# Side-chain replacements in a helical minibinder against a TfoX N-terminal domain

The starting design was a 91-residue helical minibinder modelled against a TfoX N-terminal domain-containing protein.

Target sequence: MSYDEKLAARVRRALNRKQGLSERKMFGGICFMLNGNMCGGVLDDELIVRVLPDEYEAAMKRPHTRAFDFTGKPMKGFVVVSPDGCRSDAALKDWVAVGARCARALPAKGAKKRSRKKQLRAGVATPTLIRR

Starting binder sequence: QLEEIEAAIEQMAEELQEMEVDPDTADMMEEMREIMKELRKMMKEIKKMRRNGGDPKAIRKKMMKLNFLFMILQDMFENFMLMQKANKKKQ

This is the structural model for those sequences.
Amino acid sequence: MSYDEKLAARVRRALNRKQGLSERKMFGGICFMLNGNMCGGVLDDELIVRVLPDEYEAAMKRPHTRAFDFTGKPMKGFVVVSPDGCRSDAALKDWVAVGARCARALPAKGAKKRSRKKQLRAGVATPTLIRR
Amino acid sequence: QLEEIEAAIEQMAEELQEMEVDPDTADMMEEMREIMKELRKMMKEIKKMRRNGGDPKAIRKKMMKLNFLFMILQDMFENFMLMQKANKKKQ
Repeated sequence: MSYDEKLAARVRRALNRKQGLSERKMFGGICFMLNGNMCGGVLDDELIVRVLPDEYEAAMKRPHTRAFDFTGKPMKGFVVVSPDGCRSDAALKDWVAVGARCARALPAKGAKKRSRKKQLRAGVATPTLIRR
Repeated sequence: QLEEIEAAIEQMAEELQEMEVDPDTADMMEEMREIMKELRKMMKEIKKMRRNGGDPKAIRKKMMKLNFLFMILQDMFENFMLMQKANKKKQ
């Protein structure tokens, strides 16, 4: 059982690969990073979107959206979008833009952060970037 | 693999324990510790389900959630380390 590859391809296209996009596959999903910062991913057939703190309440009011509560509690900063919530390309692009804004609000994690698989095999990067 | 994730979590926890609490990052450190606690709980649950012959679909779903949450922890840890560097430079 793997994740929805067609949905992942749609997310990849919406992110425009030339803007520091990198990917990390994992068991049952894929994560997308912009300049080393997670913007979201696909897990099974659902879209996970990273959300800025001041955009969270608006995101949670959108249809087919629920709290990211993998630990039994909502984690503010992420939302889960079911397939109906990203079926149209317009809806998907809107969600991808939400995640991209969040990832770009963070400092870039180095010029070579396409992938550094030195330590963790779950598809991870290590911190090397100096903030400004 | 669960063993690799466990080792990474314990490494991060050890590094955090040796750091002085910085007011600018204290909330983030506490949040990472809570996520580590939940990840450890999820791993114990997965191991128990495997030993007891649990539903393969349920085990796979929990594994998927575990791996995604671990990716979030790694991202937070990287951001925390960058913030710690920036704070030291202000001195």

Helix 3 of the binder made most of the contacts. Binder M64, F68 and I72 lay along a largely nonpolar surface that included target M26, F27, M38, L43 and F78. Further along, binder D75, E78 and N79 made polar contacts with target K109. From helix 2, binder I35 and E38 reached target M75 and T71, respectively.

All structures and binding outcomes here were computed, and none was measured. Each variant was compared with the baseline, the best design up to that point.

## Variant 1: K57->F and I72->W

Binder K57 had no persistent target contact, while I72 sat against target M38, F68 and F78. Predicted binding was greatly reduced. W72 reached target R50 and M75 but left target F68, and F57 made no contact. The pose shifted and binder D75 lost its salt bridge to target R50, suggesting that the bulky indole disturbed the neighbouring polar site.

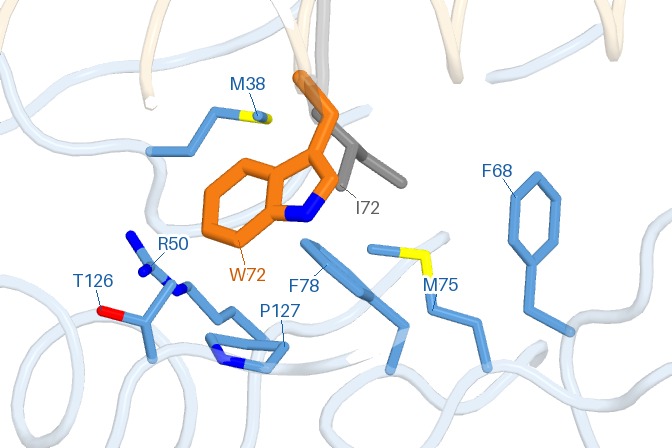
I72->W near target M38, R50, M75 and F78, with the old side chain gray, the new one orange and target residues blue. In every panel, a dashed line is a polar contact in that particular model; only those that persist from model to model count as bonds in the text.

## Variant 2: A8->M and E78->R

Binder A8 made no lasting contact, and E78 formed a salt bridge with target K109. The predicted effect was strongly negative. M8 stayed off the target, R78 only grazed target G36 and K109, and the pose moved. Reversing the charge beside a lysine was the likely cost.

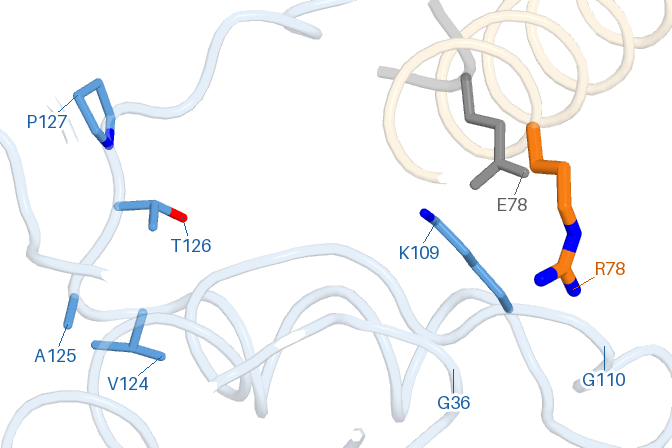
E78->R with target G36, K109 and G110.

## Variant 3: Q74->S and A86->R

Neither binder Q74 nor A86 touched the target consistently. This pair was predicted to weaken binding. The pose shifted, but neither new side chain found a stable partner, so the contacts did not explain the loss.

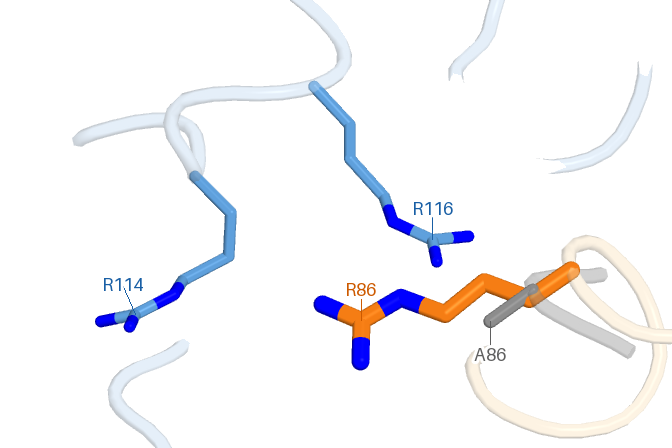
A86->R with target R114 and R116, the old binder superimposed on the new pose.

## Variant 4: F68->M and N79->V

Binder F68 nestled among target M26, C31, G41, L43, I48 and F68, while N79 hydrogen-bonded to target K109. Predicted binding was weaker. In a shifted pose, M68 gained target F70 but lost G41 and I48, and V79 traded the hydrogen bond for contact with target L106. Poorer pocket filling, the missing polar bond or both could have been responsible.

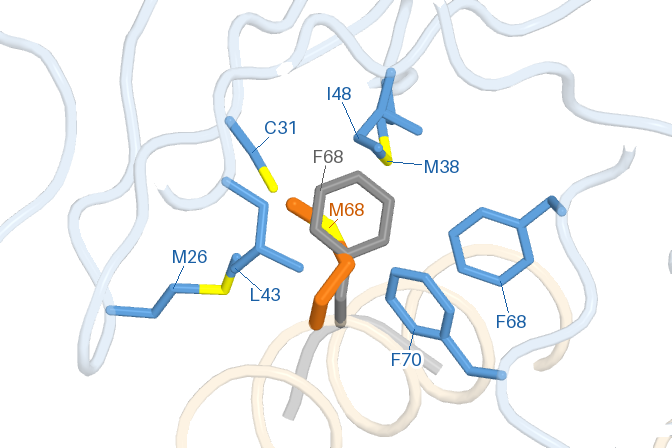
F68->M among target M26, C31, L43, I48, F68 and F70.

## Variant 5: E4->D and A8->S

Binder E4 and A8, both in helix 1, had no regular target contacts. Predicted binding was essentially unchanged, and the starting design remained the baseline. D4 and S8 also stayed off the interface, consistent with the neutral result, although the pose moved and binder F68 lost target C31.

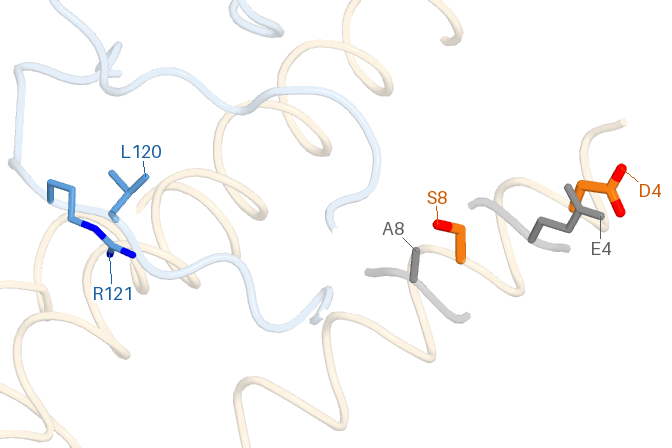
E4->D and A8->S with target L120 and R121.

## Variant 6: E4->R and Q74->R

Binder E4 in helix 1 and Q74 in helix 3 both lacked a stable target partner. Predicted binding improved, and this variant became the baseline. R4 made no contact, while R74 lay near target R24, a like-charge pairing that would ordinarily be unfavorable. Binder I72 gained contact with target P127, which may have helped, but the new arginines' own contacts offered no explanation.

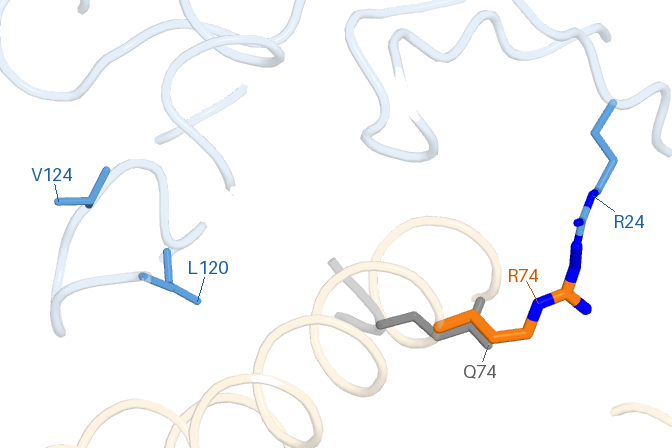
Q74->R with target R24, L120 and V124.

## Variant 7: I35->A and M83->L

In the new baseline, binder I35 rested on target M75 and L129, and M83 on target L120 and A122. Predicted binding was much weaker. A35 scarcely reached target M75, and L83 lost its contacts. The pose shifted, and binder E31 let go of target T128 and L129. Both shorter side chains probably loosened the hold on the target's C-terminal stretch.

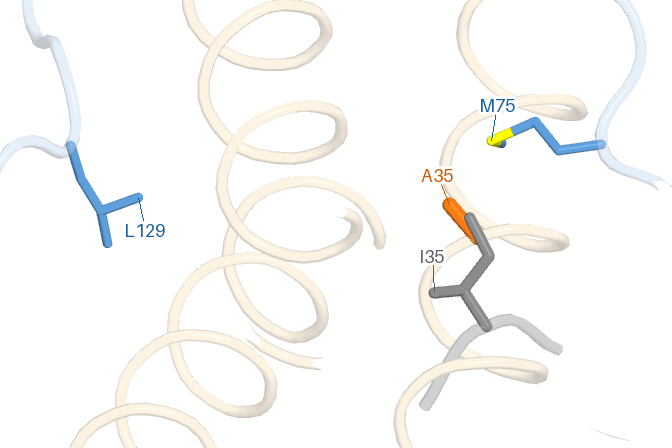
I35->A with target M75 and L129.

## Variant 8: E31->T and M64->F

Binder E31 touched target T128, hydrogen-bonded to the L129 backbone and formed a salt bridge with R131. Binder M64 lay against target F27, G28, L43 and D44. These replacements were predicted to weaken binding sharply. T31 kept only target T128. F64 reached target M26, G29, I48 and F70 but left G28 and D44, while binder D75 lost its hydrogen bond to the target M38 backbone. Either the lost polar contacts or the rigid ring could have been costly.

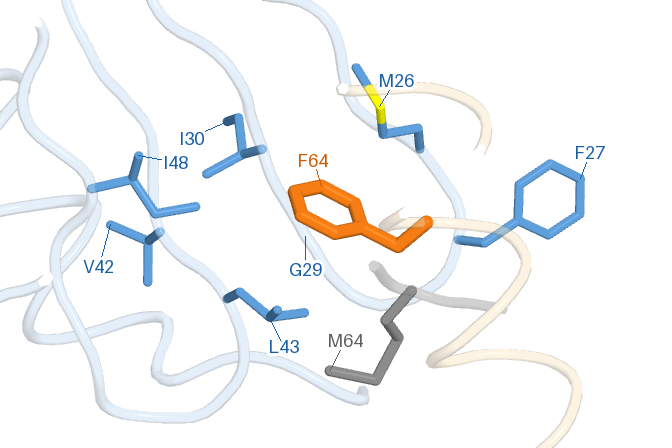
M64->F among target M26, F27, G29, L43 and I48.

## Variant 9: K65->M and N79->E

Binder K65 leaned on target F70, and N79 hydrogen-bonded to target K109. The predicted effect was large and negative. M65 kept the same partner, and E79 formed salt bridges with target K109 and R116. Elsewhere, binder F68 lost target C31 and F70, and binder M76 lost target P127. The added charge pairs apparently did not make up for the poorer packing.

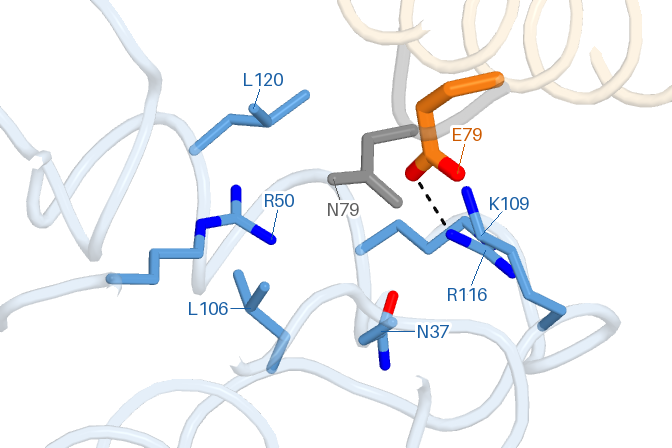
N79->E with target R50, K109 and R116.

## Variant 10: F68->L and D75->M

Binder F68 filled the nonpolar pocket. Binder D75 formed salt bridges with target R50 and K109, plus backbone-mediated hydrogen bonds with target M38 and K109. Predicted binding fell steeply, and the binder adopted a different pose. L68 touched only target M26, F27 and F70. Binder M75 packed against target M38, R50 and F78 and made a backbone hydrogen bond with R50, but could form no salt bridges. Two anchors had probably been compromised at once.

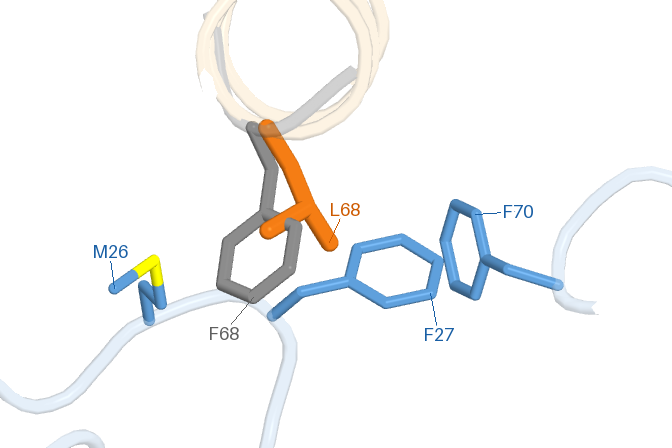
F68->L with target M26, F27 and F70, the old binder overlaid on the new pose.

## Variant 11: F68->W and M83->G

Binder F68 occupied its pocket, while M83 touched target L120 and A122. Predicted binding was substantially reduced. W68 retained most of the pocket contacts, though not target F68, and G83 made none. The larger ring may have fitted poorly, but glycine also removed peripheral packing and tends to destabilize helices, so the cause remained unresolved.

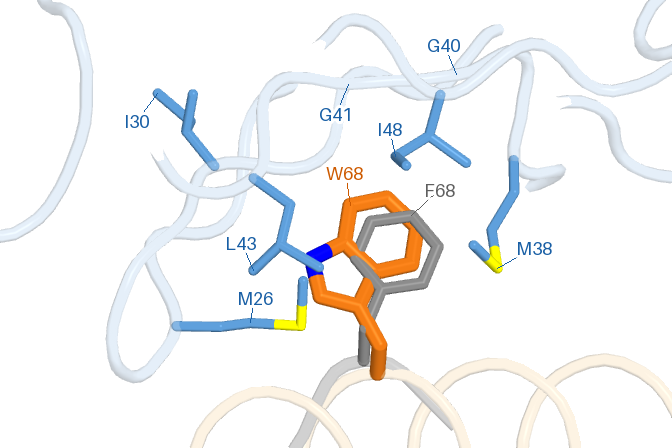
F68->W among target M26, M38, G41, L43 and I48.

## Variant 12: I72->L and E78->K

Binder I72 contacted target M38, F68, M75, F78 and P127, and binder E78 paired with target K109. The result was far weaker predicted binding. L72 kept only target F78, suggesting that branching mattered even at equal size. K78 lost the salt bridge and sat near the similarly charged target R24, echoing the charge reversal in variant 2.

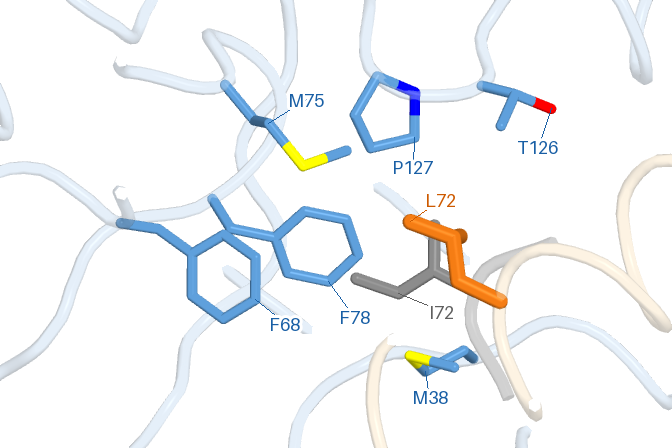
I72->L with target M38, F68, M75, F78 and P127.

## Variant 13: I35->W and M64->A

Binder I35 touched target M75 and L129, while M64 spanned target F27, G28, L43 and D44. The predicted effect was markedly negative. W35 exchanged target L129 for F70, and A64 reached only target F27 and G28. The pose shifted, and binder E31 lost target T128 and L129. Excess bulk at 35 and too little reach at 64 were both plausible causes.

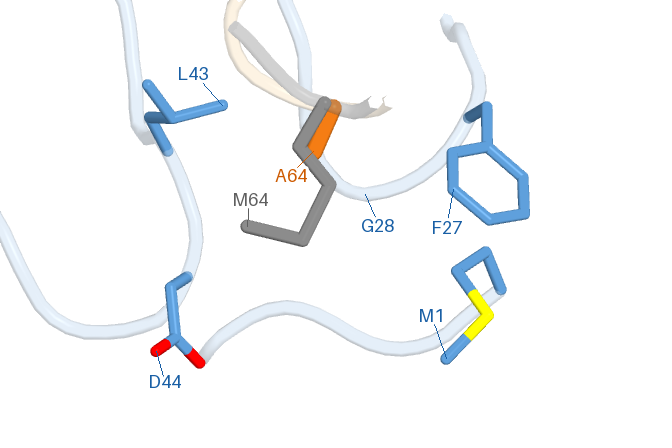
M64->A with target F27, G28, L43 and D44.

## Variant 14: L69->T and N79->T

Binder L69 only brushed target F68, T71 and M75, and N79 hydrogen-bonded to target K109. Predicted binding was stronger, and both threonines were carried into a new baseline. T69 remained a light contact, and T79 preserved the hydrogen bond. Binder M42 gained target F70 and T71, and binder M28 gained target T126. The smaller residue at 69 may have let helix 2 settle closer, although neither replacement was tested alone.

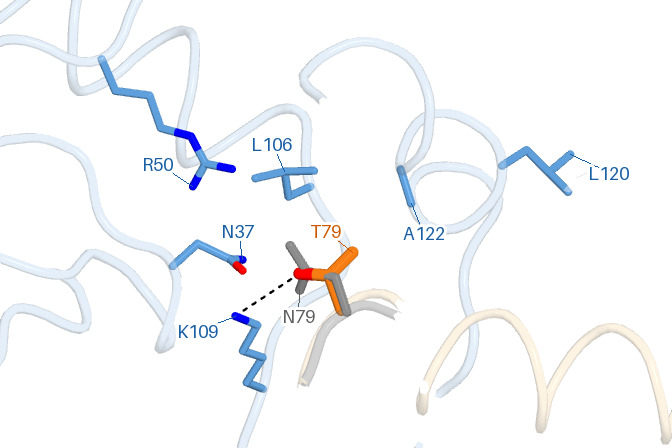
N79->T with target N37, R50, L106 and K109.

## Variant 15: M64->F and R74->Q

Binder M64 still lay on target F27, G28, L43 and D44, and R74 sat near target R24. Predicted binding dropped greatly. Q74 had no lasting contact, so relieving the like-charge pairing brought no evident rescue. F64 spread onto target M26, I30, I48 and F70, while binder F68 lost target M26 and G41 and binder D75 lost its bond to the target M38 backbone. The two binder rings appeared to compete for space.

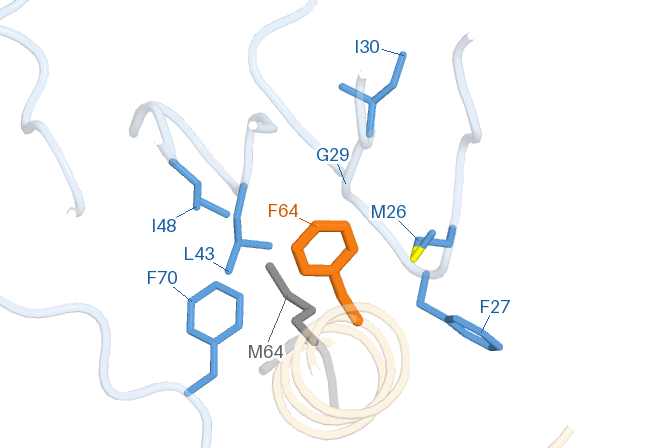
M64->F among target M26, F27, I30, L43, I48 and F70.

## Variant 16: M64->F and N67->H

Binder M64 and N67 both touched target F27, with M64 also reaching target G28, L43 and D44. This combination was predicted to weaken binding severely. H67 moved to target M26, which F64 also contacted. Binder F68 again lost target G41, consistent with crowding around the pocket.

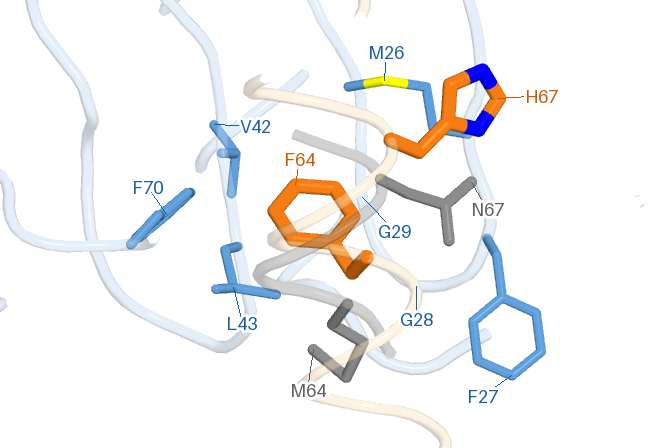
M64->F and N67->H with target M26, F27, G29, L43 and F70.

## Variant 17: Q11->E and M64->F

Binder Q11 had no sustained contact, and M64 held its usual place between target F27 and L43. Predicted binding was greatly reduced. E11 stayed off the target, while F64 reached target M26, I48 and F70, and binder F68 lost target M26 and G41. M64->F was never isolated, but large predicted losses with four different partner replacements pointed to the ring as the likely cause.

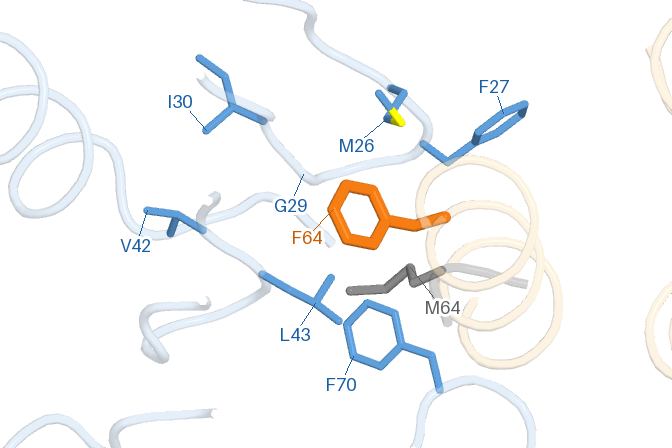
M64->F with target M26, F27, G29, L43 and F70.

## The best design and what the target favors

Variant 14 was the best design overall, carrying E4->R, L69->T, Q74->R and N79->T. Its predicted binding was stronger than that of the starting design, and its interface was modelled with confidence.

Final binder sequence: QLERIEAAIEQMAEELQEMEVDPDTADMMEEMREIMKELRKMMKEIKKMRRNGGDPKAIRKKMMKLNFTFMILRDMFETFMLMQKANKKKQ

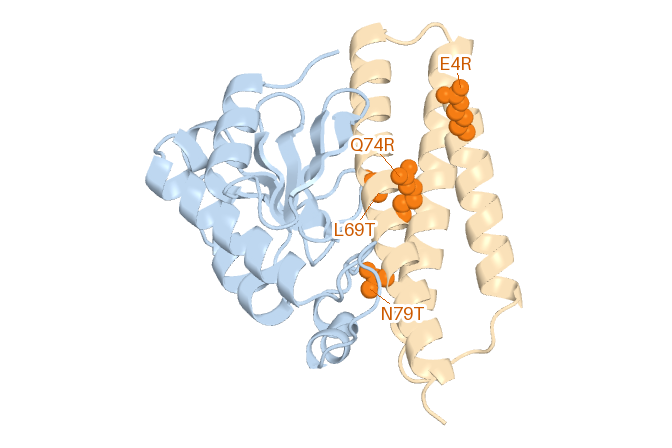
The final complex, with the target pale blue, the binder pale orange and side chains differing from the start as orange spheres.

The predictions favored a closely fitted nonpolar core on binder helix 3, though paired replacements left each individual assignment an inference. Position 64 suited a flexible methionine across target F27 and L43. Position 68 suited phenylalanine in the pocket around target M26, L43 and I48, and position 72 suited isoleucine against target M38 and F78. Every variant that made these side chains larger, smaller or differently shaped had weaker predicted binding.

Beside that core, the predictions favored acidic binder D75 and E78 facing target R50 and K109, and a neutral hydrogen-bonding residue such as threonine at 79. At the edges they favored keeping binder E31, I35 and M83 against the target's C-terminal stretch. Threonine at 69 and arginines at 4 and 74 accompanied predicted gains, without a clear individual role.

The changes to avoid, by these predictions, were an aromatic ring at binder position 64, a positive charge at 78, shortened side chains at the edges, and new contacts gained at the expense of binder F68 or D75.